Q: A phenylalanine sits on a helix of the hydrogenase maturation factor HypA from Ignavibacteriota, and a nanobody is designed against the surface around it.

The target reads: MHELSVAQSIVEIIQQHVPRSEWERVAAVRLKIGAIAGVVPESLEFSFQAITAESTMSHARLEIESIPFRIHCHTCLTTAENEIGVAQCSSCGSTDTNIISGSELDVSEIEIADPEAVRP

The starting nanobody reads: QVQLVESGGGLVRTGGSLRLSCAASGSLSSSTLTKWYRQAPGLQREWIATIGSRGETLYASSVEGRFTGSRENEETVYLYLNNLEPEDTAVYYCEVRDIKRIEVYWGQGTQVTVSS

The two are predicted to dock like this:
């Protein structure tokens, strides 16, 4: 996953959901990023800064929630965090499992600041 | 409870140089991003530089080529101000975002005054 491309997609999402007159009021963009999404949070934050730095979105920051890799075992009927990329149940050894979380790459919230609270 | 302290400001003649520092009083994670801003009297705060956790740098066009940022470690970042002009007179602030902890800190600022 190329973090610059992800950062560009985030800007596009903001532009689709926020009226242009309010872009300078975007304070935060909240993201959920899974452990196996292939995106490095530090690189994504820097890439987002690089593409927004001298724009009307320059006040926007990313707030990234990391989502662990979890599987559900159909033999044990349990859901648990597992070693990244390992879909074998650590309790019973079964491979009859589903990945429940860890591949997220979602914008969950866009926070708009009050006009009188906007920072330079 | 992390506090940031900017230091290294002062009075300098046109063409001079200063080194500013942004130092945290407590521990930060290994995943931080530091931004430098400045605010001249009567003007809005202006972004001037960003330093990434691995030392990546980005500069505003107004200072590119004259200012250089560097990261010493997770808690300390420098901004080297070269070829200063009276227009660079401002209070300089750092903002640190701790990406892992989802926390943002600001310093109180350090005054830079450039005389002709």
């Amino acid at each position: 996953m190329h973090e610059l491309s992800v950062a560009q997609s985030i800007v596009e999402i903001i532009q689709q959901h926020v009226p242009r007159s309010e872009w300078e009021r975007v304070a935060a963009v909240r993201l959920k990023i899974g452990a196996i999404a292939g995106v490095v949070p530090e690189s994504l934050e820097f890439s987002f800064q690089a593409i927004t730095a001298e724009s009307t979105m320059s006040h926007a920051r990313l707030e990234i929630e990391s989502i662990p890799f979890r599987i559900h075992c159909h033999t044990c009927l349990t859901t648990a965090e597992n070693e990244i990329g390992v879909a074998q149940c650590s309790s019973c050894g079964s491979t009859d499992t589903n990945i429940i979380s860890g591949s997220e790459l979602d914008v969950s919230e866009i926070e708009i600041a009050d006009p009188e609270a906007v920072r330079p | 409870q992390v506090q940031l302290v900017e230091s290294g400001g002062g009075l300098v003649r046109t063409g001079g140089s200063l080194r500013l520092s942004c130092a945290a009083s407590g521990s930060l994670s290994s995943s931080t991003l530091t931004k430098w801003y400045r605010q001249a009297p009567g003007l809005q705060r202006e972004w001037i530089a960003t330093i990434g956790s691995r030392g990546e740098t980005l500069y505003a066009s107004s200072v590119e080529g004259r200012f250089t940022g560097s990261r010493e470690n997770e808690e300390t970042v420098y901004l080297y101000l070269n070829n200063l002009e009276p227009e660079d007179t401002a209070v300089y602030y750092c903002e640190v975002r701790d990406i892992k902890r989802i926390e943002v800190y600001w310093g109180q600022g350090t005054q830079v005054t450039v005389s002709s």

How do they meet?

A: All structures and binding outcomes here are computed, with no experiment behind them. Numbering is sequential along each chain, not by an antibody scheme. That phenylalanine, the target's Phe46, shares its helix with Glu42, Glu45, Gln49 and Ala50, while Arg61 and Glu63 lie on a strand. All three binding loops of the nanobody, CDR1 to CDR3, touch the helix.

Q: The first step is Ser31→Met + Thr32→Val + Ile102→Lys + Val104→Ile. In CDR1, Ser31 hydrogen-bonds to the target's Glu42, and Thr32 has no lasting contact. In CDR3, Ile102 rests on the target's Glu63, and Val104 grazes its Arg61. Is this variant a weaker or stronger partner?

A: Weaker, the prediction suggests. No reliable bound arrangement emerges, so contacts cannot show which mutation is responsible. The starting design remains the current lead.

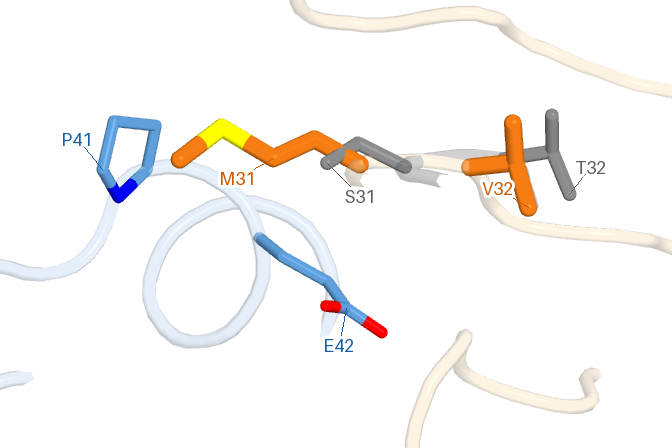
Ser31→Met and Thr32→Val near the target's Pro41 and Glu42, with old side chains gray, new ones orange and target residues blue. Only one of the repeated predictions is pictured each time, with dashes for its possible hydrogen bonds; some don't hold up in repeat predictions, and the text doesn't count them.

Q: Take Gly52→Tyr + Leu58→Met + Arg97→Asn + Lys100→Arg. In CDR2, Gly52 skims the target's Phe46, and Leu58 lies against its Phe46 and Ala50. In CDR3, Arg97 forms a salt bridge with the target's Glu45, and Lys100 brushes its Glu42. Helpful, harmful or neutral?

A: Very harmful to predicted binding, and the nanobody cannot be placed with confidence. Crowding by tyrosine or loss of the salt bridge might contribute, but neither is isolated.

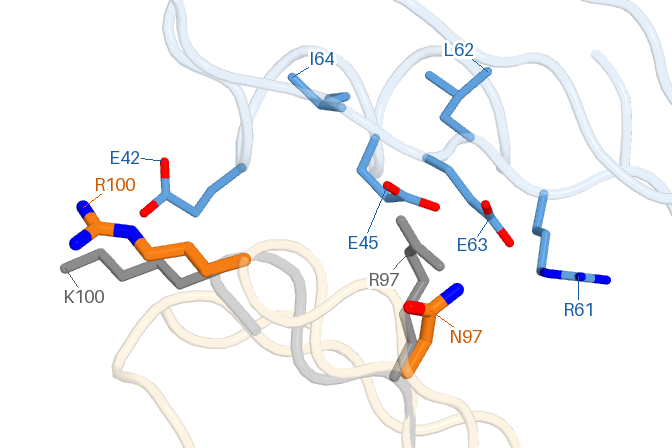
Arg97→Asn and Lys100→Arg, overlaid on the earlier pose, near the target's Glu42, Glu45 and Arg61 to Ile64.

Q: Suppose the current lead acquires Ser31→Asn + Leu33→Asn + Thr50→Val + Lys100→His. Ser31 and Lys100 face the target's Glu42, Leu33 in CDR1 touches its Glu45 and Phe46, and Thr50 in CDR2 also meets that ring. Which way would binding move?

A: Sharply downward, as modelled, with no dependable pose. Putting a polar side chain at 33 beside the ring is one possible cause.

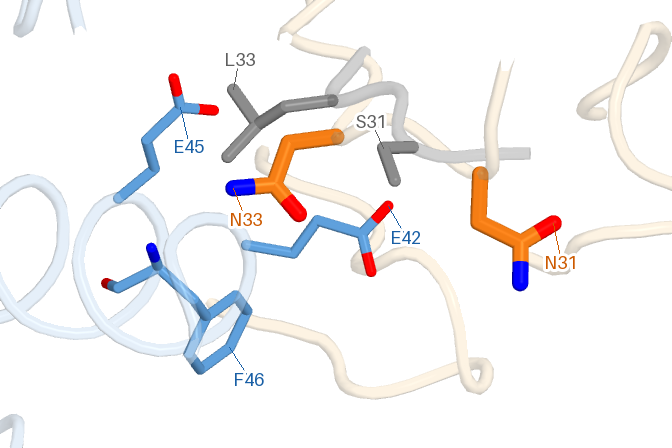
Leu33→Asn and Ser31→Asn with the target's Glu42, Glu45 and Phe46.

Q: In CDR2, Glu56 leans on the target's Phe46, and Thr57 just reaches it. Is Ser31→Met + Thr32→Val + Glu56→Arg + Thr57→Ala expected to increase affinity?

A: No, a large decrease is expected, and the pose is uncertain. The CDR1 pair also appears in the first step, but different companions each time obscure its role.

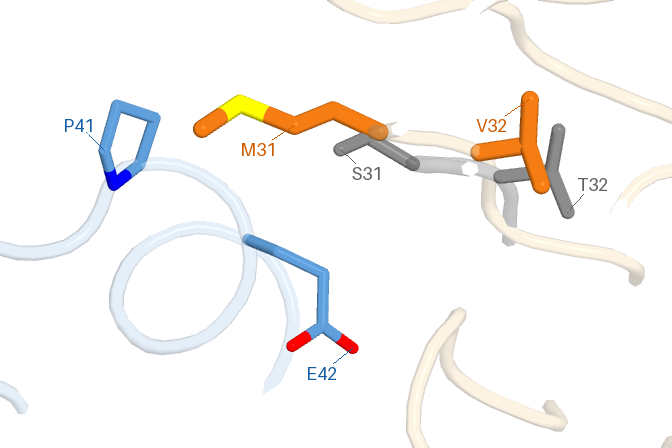
Ser31→Met and Thr32→Val beside the target's Pro41 and Glu42.

Q: Leu58→Val alone shortens the side chain lying on the target's Phe46 and Ala50. Does binding improve over the current lead?

A: No, predicted binding declines steeply. There is no trustworthy pose to inspect, but valine branches close to the backbone and may fail to reach the nonpolar patch that leucine covers.

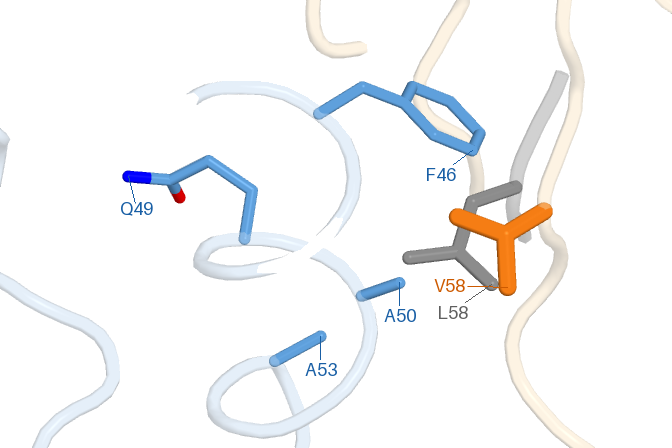
Leu58→Val with the target's Phe46, Gln49, Ala50 and Ala53.

Q: Arg97→Trp replaces the CDR3 residue that pairs with the target's Glu45. Will the target be bound less tightly?

A: No, more tightly by prediction, and this becomes the current lead. Trp97 hydrogen-bonds to Glu45 and lies against the target's Glu45, Arg61 and Glu63, although the binder's Lys35 loses its packing with the target's Gln49. The broad indole ring probably helps by spanning helix and strand while still donating a hydrogen bond.

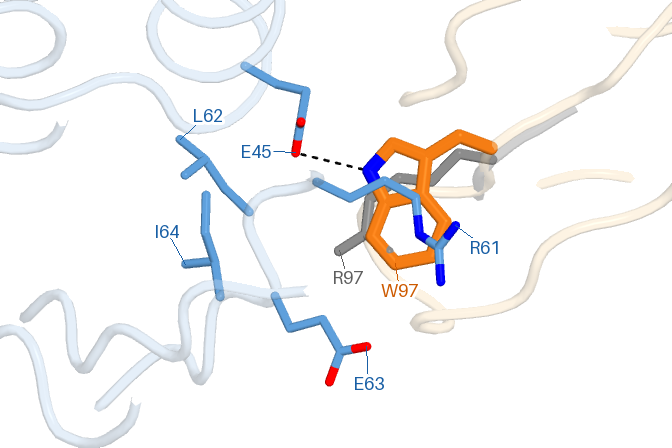
Arg97→Trp with the target's Glu45 and Arg61 to Ile64.

Q: Ile99 in CDR3 touches the target's Glu42 and Glu45. Does Ile99→Leu make a weaker or stronger partner?

A: Weaker, it appears from the model. Leu99 keeps only Glu45. The binder's Trp97 gains contact with Gln49 but loses its Glu45 hydrogen bond and Glu63 contact, and its Leu33 leaves Phe46. Isoleucine's shape seems to help seat other side chains.

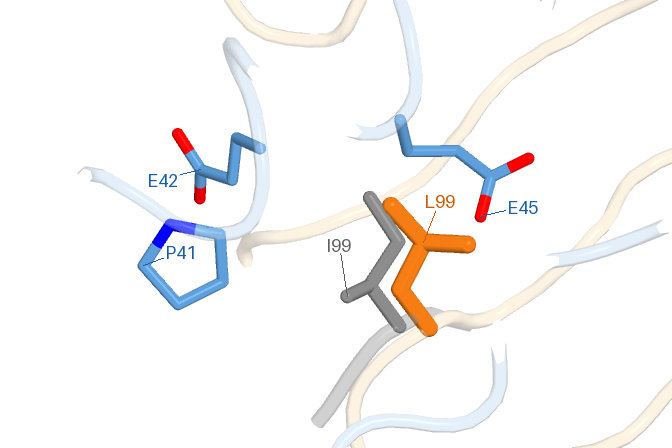
Ile99→Leu with the target's Pro41, Glu42 and Glu45.

Q: Arg54 in CDR2 hydrogen-bonds to the target's Ser43 in the current lead. How does Arg54→Lys rate?

A: Neutral in the prediction, so it is not kept. Lys54 finds no stable partner; the binder's Leu58 gains contact with Phe46, and its Leu33 loses Gln49. The Ser43 bond apparently matters little.

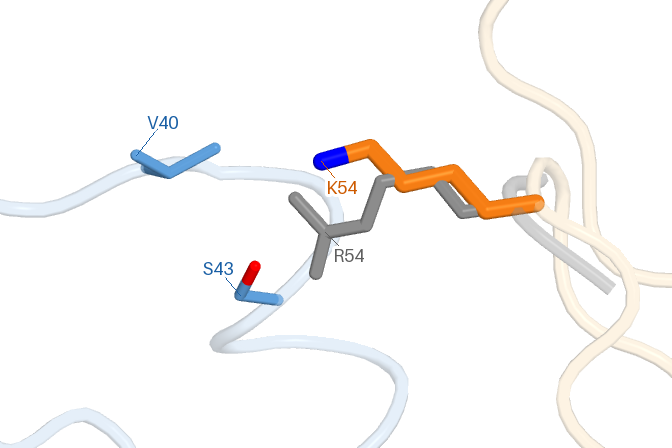
Arg54→Lys near the target's Val40 and Ser43.

Q: Thr57 only grazes the target's Phe46. With Thr57→Leu, where would binding go?

A: Probably nowhere; the prediction stays flat and the current lead stands. Leucine also just grazes the ring, so its extra nonpolar surface seems to go unused.

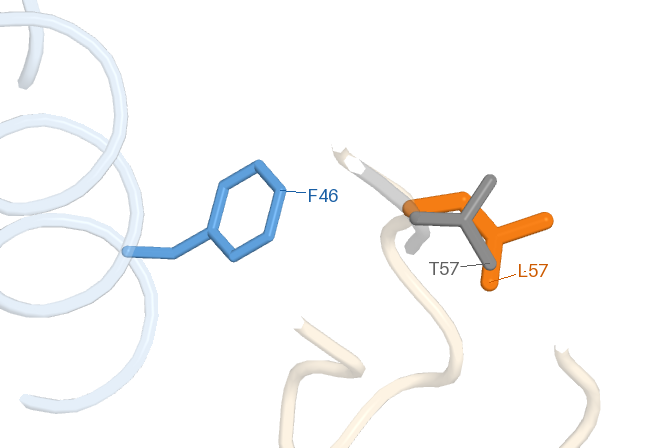
Thr57→Leu beside the target's Phe46.

Q: Val104 scarcely reaches the target's Arg61. Should Val104→Leu raise affinity?

A: Yes, an increase is expected, and it joins Trp97 in the current lead. Leu104 settles against Arg61, and the binder's Glu95 gains a salt bridge to that same arginine, while Trp97 loses its packing against Glu45. The longer side chain may hold Arg61 where the charges can pair.

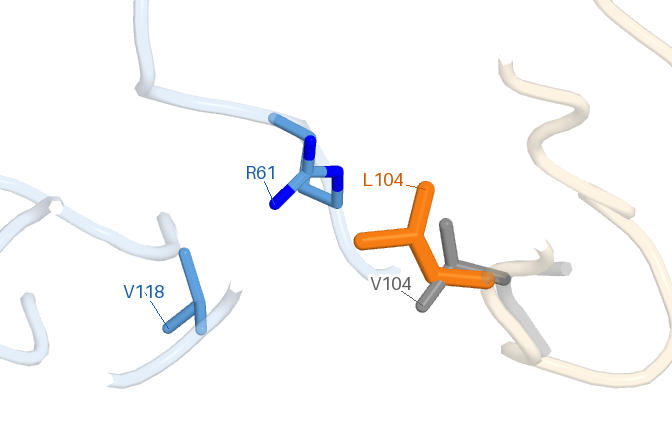
Val104→Leu with the target's Arg61 and Val118.

Q: Ser29 in CDR1 has no persistent contact with the target. Does Ser29→Thr improve on the current lead?

A: No, computed binding is on a par, and serine stays. The binder's Trp97 regains its packing against Glu45, but Thr29 remains unengaged, which likely explains the indifference.

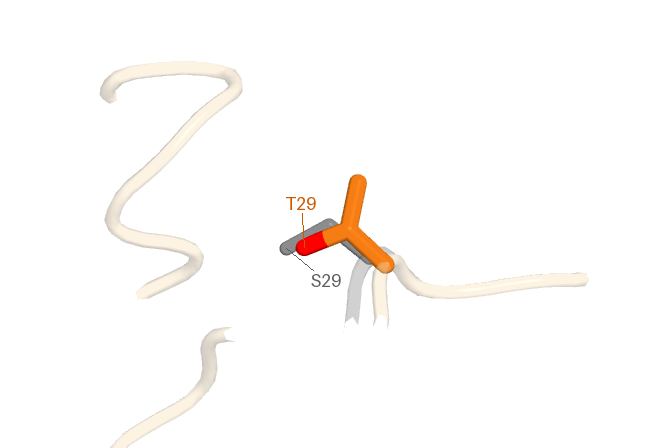
Ser29→Thr, with no target residue near enough to draw.

Q: Glu56→Arg, now alone, reverses the charge of a residue resting on the target's Phe46. Will the grip loosen?

A: Yes, greatly, according to the prediction. With no credible pose, contacts do not explain why. Arginine's charge or length may be unsuitable here, which could also account for the earlier combination containing it.

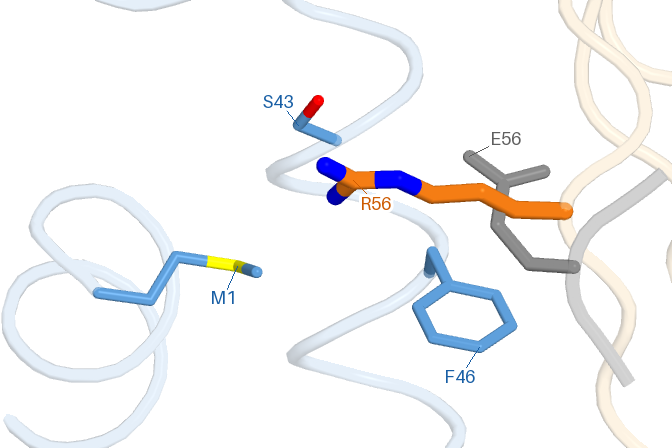
Glu56→Arg with the target's Met1, Ser43 and Phe46.

Q: Leu58 now sits against the target's Ala50. Is the Leu58→Phe variant a weaker or stronger partner?

A: Far weaker, as predicted, and its placement is unresolved. Since valine also fares badly, this spot seems to need a particular size and shape as well as nonpolar character.

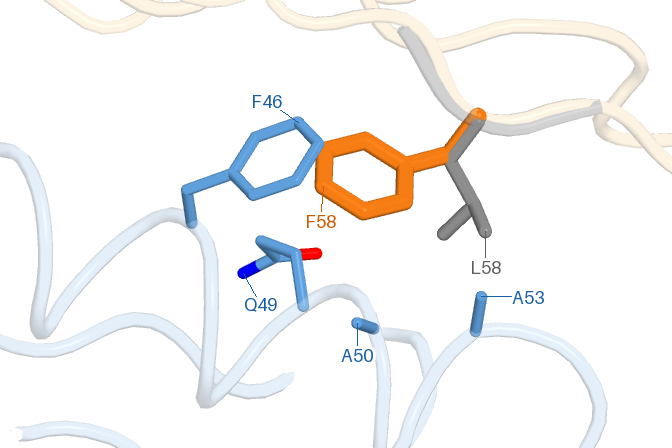
Leu58→Phe, overlaid on the earlier pose, with the target's Phe46, Gln49, Ala50 and Ala53.

Q: Trp97 hydrogen-bonds to the target's Glu45 and Leu62 backbone and covers its Arg61 and Glu63. Does Trp97→Asp help, hurt or do neither?

A: It hurts predicted binding badly. Asp97 forms a salt bridge with Arg61 but brings negative charge close to Glu45. The pose shifts, the binder's Glu95 loses its salt bridge, and its Ser31 stops packing against Glu42. Repulsion and the missing ring probably both count.

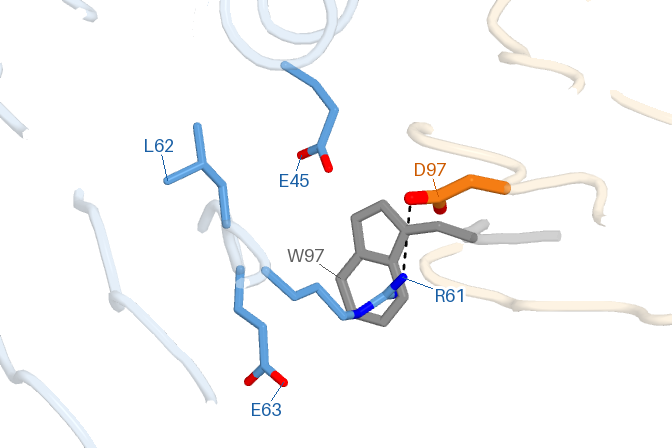
Trp97→Asp with the target's Glu45, Arg61, Leu62 and Glu63.

Q: Consider Leu33→Asn + Ser53→Leu + Leu58→Lys + Leu104→Val. Leu33 touches the target's Phe46 and Gln49, Ser53 in CDR2 brushes its Glu42, Leu58 meets its Ala50, and Leu104 its Arg61. Which way would binding move?

A: Far downward, the model suggests, leaving no convincing pose. Three leucines in contact with the target go at once, a plausible cause, though the blame cannot be divided.

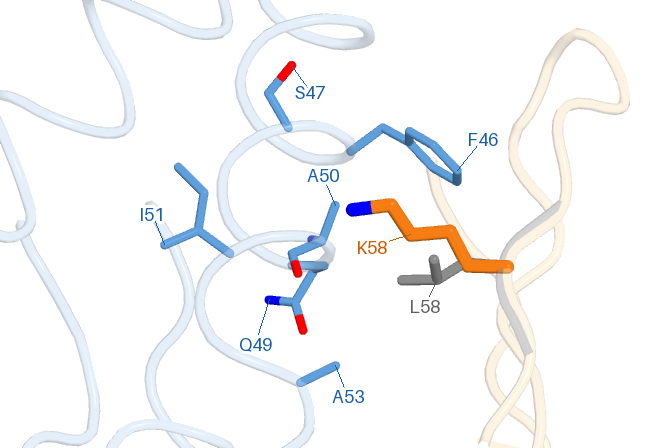
Leu58→Lys, overlaid on the earlier pose, near the target's Phe46, Gln49, Ala50 and Ala53.

Q: Leu33→Ser changes only that residue lying on the target's Phe46 and Gln49. Is higher affinity expected?

A: No, a decrease is expected. Ser33 merely skims the target's Glu45, and the binder's Trp97 loses its hydrogen bond there. A small polar side chain probably cannot replace leucine's packing against the helix.

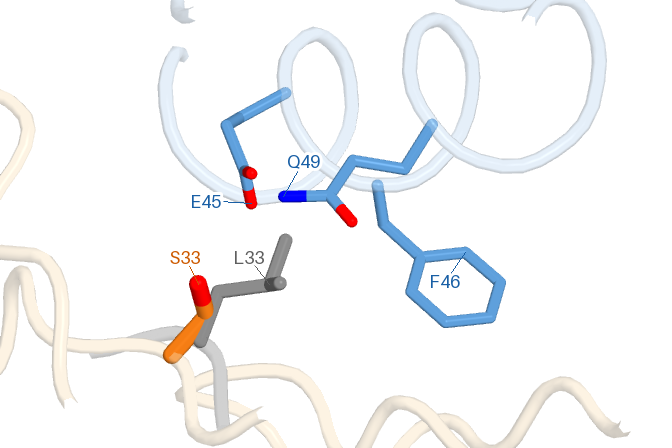
Leu33→Ser with the target's Glu45, Phe46 and Gln49.

Q: Next is Thr32→Val + Thr50→Ala + Arg54→Tyr + Ile102→Lys. Thr32 and, by now, Arg54 lack lasting contacts, while Thr50 touches the target's Phe46 and Ile102 its Glu63. Does binding improve over the current lead?

A: Yes, predicted binding improves, and all four mutations are carried forward. Tyr54 lies against the target's Glu42 and hydrogen-bonds to it, and the binder's Ser53 now packs there too. Ala50 meets the target's Gln49, Lys102 hydrogen-bonds to its Ile64 backbone, and Val32 stays unengaged. New bonds to both helix and strand may explain the gain, but no single mutation can take the credit. Val32 and Lys102 also appear in the losing first step, so a failed combination does not condemn every member.

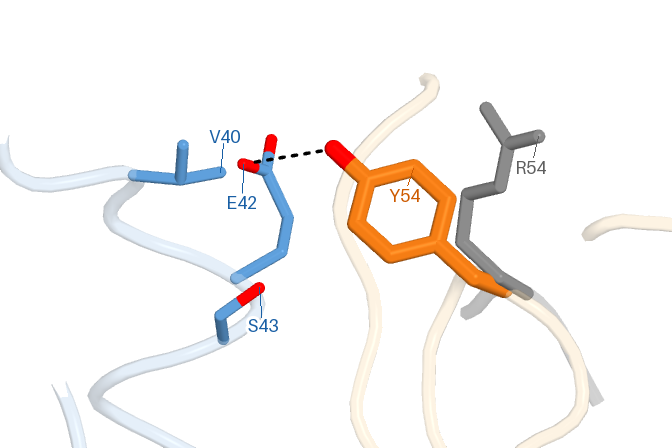
Arg54→Tyr with the target's Val40, Glu42 and Ser43.

Q: Glu95 in CDR3 makes the salt bridge with the target's Arg61. Will the target be held less tightly after Glu95→Val?

A: Yes, far less tightly in the prediction. Val95 makes no stable contact, and the pose shifts. The binder's Leu58 leaves Gln49, its Trp97 loses the Glu45 hydrogen bond, and its Ile99 leaves Glu42. The charge pair seems to steady the whole arrangement.

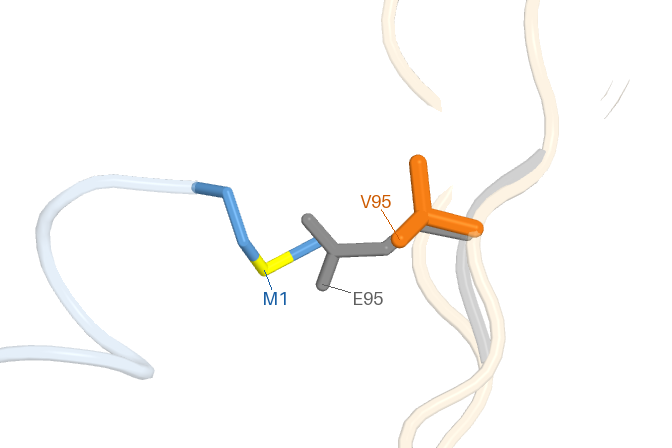
Glu95→Val, with the old binder overlaid on the new pose, and the target's Met1.

Q: Which design comes out best overall?

A: The one carrying Thr32→Val + Thr50→Ala + Arg54→Tyr + Arg97→Trp + Ile102→Lys + Val104→Leu. It is predicted to bind far better than the start, with a confidently modelled interface.

Its sequence is: QVQLVESGGGLVRTGGSLRLSCAASGSLSSSVLTKWYRQAPGLQREWIAAIGSYGETLYASSVEGRFTGSRENEETVYLYLNNLEPEDTAVYYCEVWDIKRKELYWGQGTQVTVSS

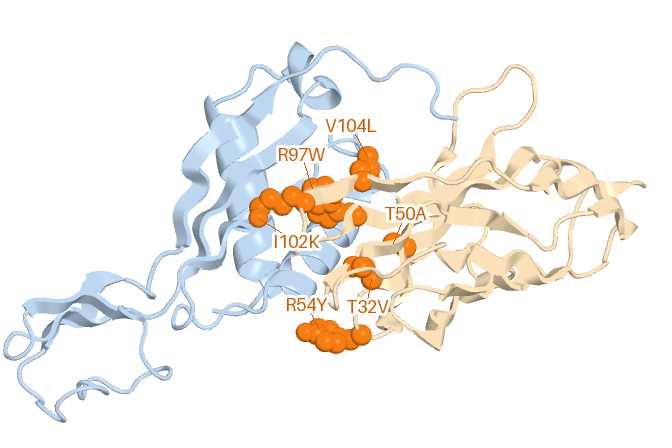
The whole final complex, with the target pale blue, the binder pale orange and side chains that differ from the start as orange spheres.

Q: So what does this target want from a binder?

A: The predictions favor a CDR3 that ties the target's helix to its strand. That means tryptophan at 97, reaching from the target's Glu45 to its Arg61 and Glu63, with glutamate at 95 and leucine at 104 both engaging Arg61, and isoleucine at 99 against the helix.

Around the target's Phe46, they favor leucine at 58 and glutamate at 56. Leucine also beats serine at 33, although it is not among the final design's steady contacts. Ala50, Tyr54 and Lys102 in the binder are supported only as a group, together with Val32. Its Ser31 and Lys35 keep hydrogen bonds to the target's Glu42 and Gln49, but neither is tested alone.

The predictions argue against valine or phenylalanine at 58, arginine at 56, aspartate at 97, leucine at 99 and giving up the salt bridge at 95. The single mutations at the fringe, at 29 and 57, offer no predicted gain.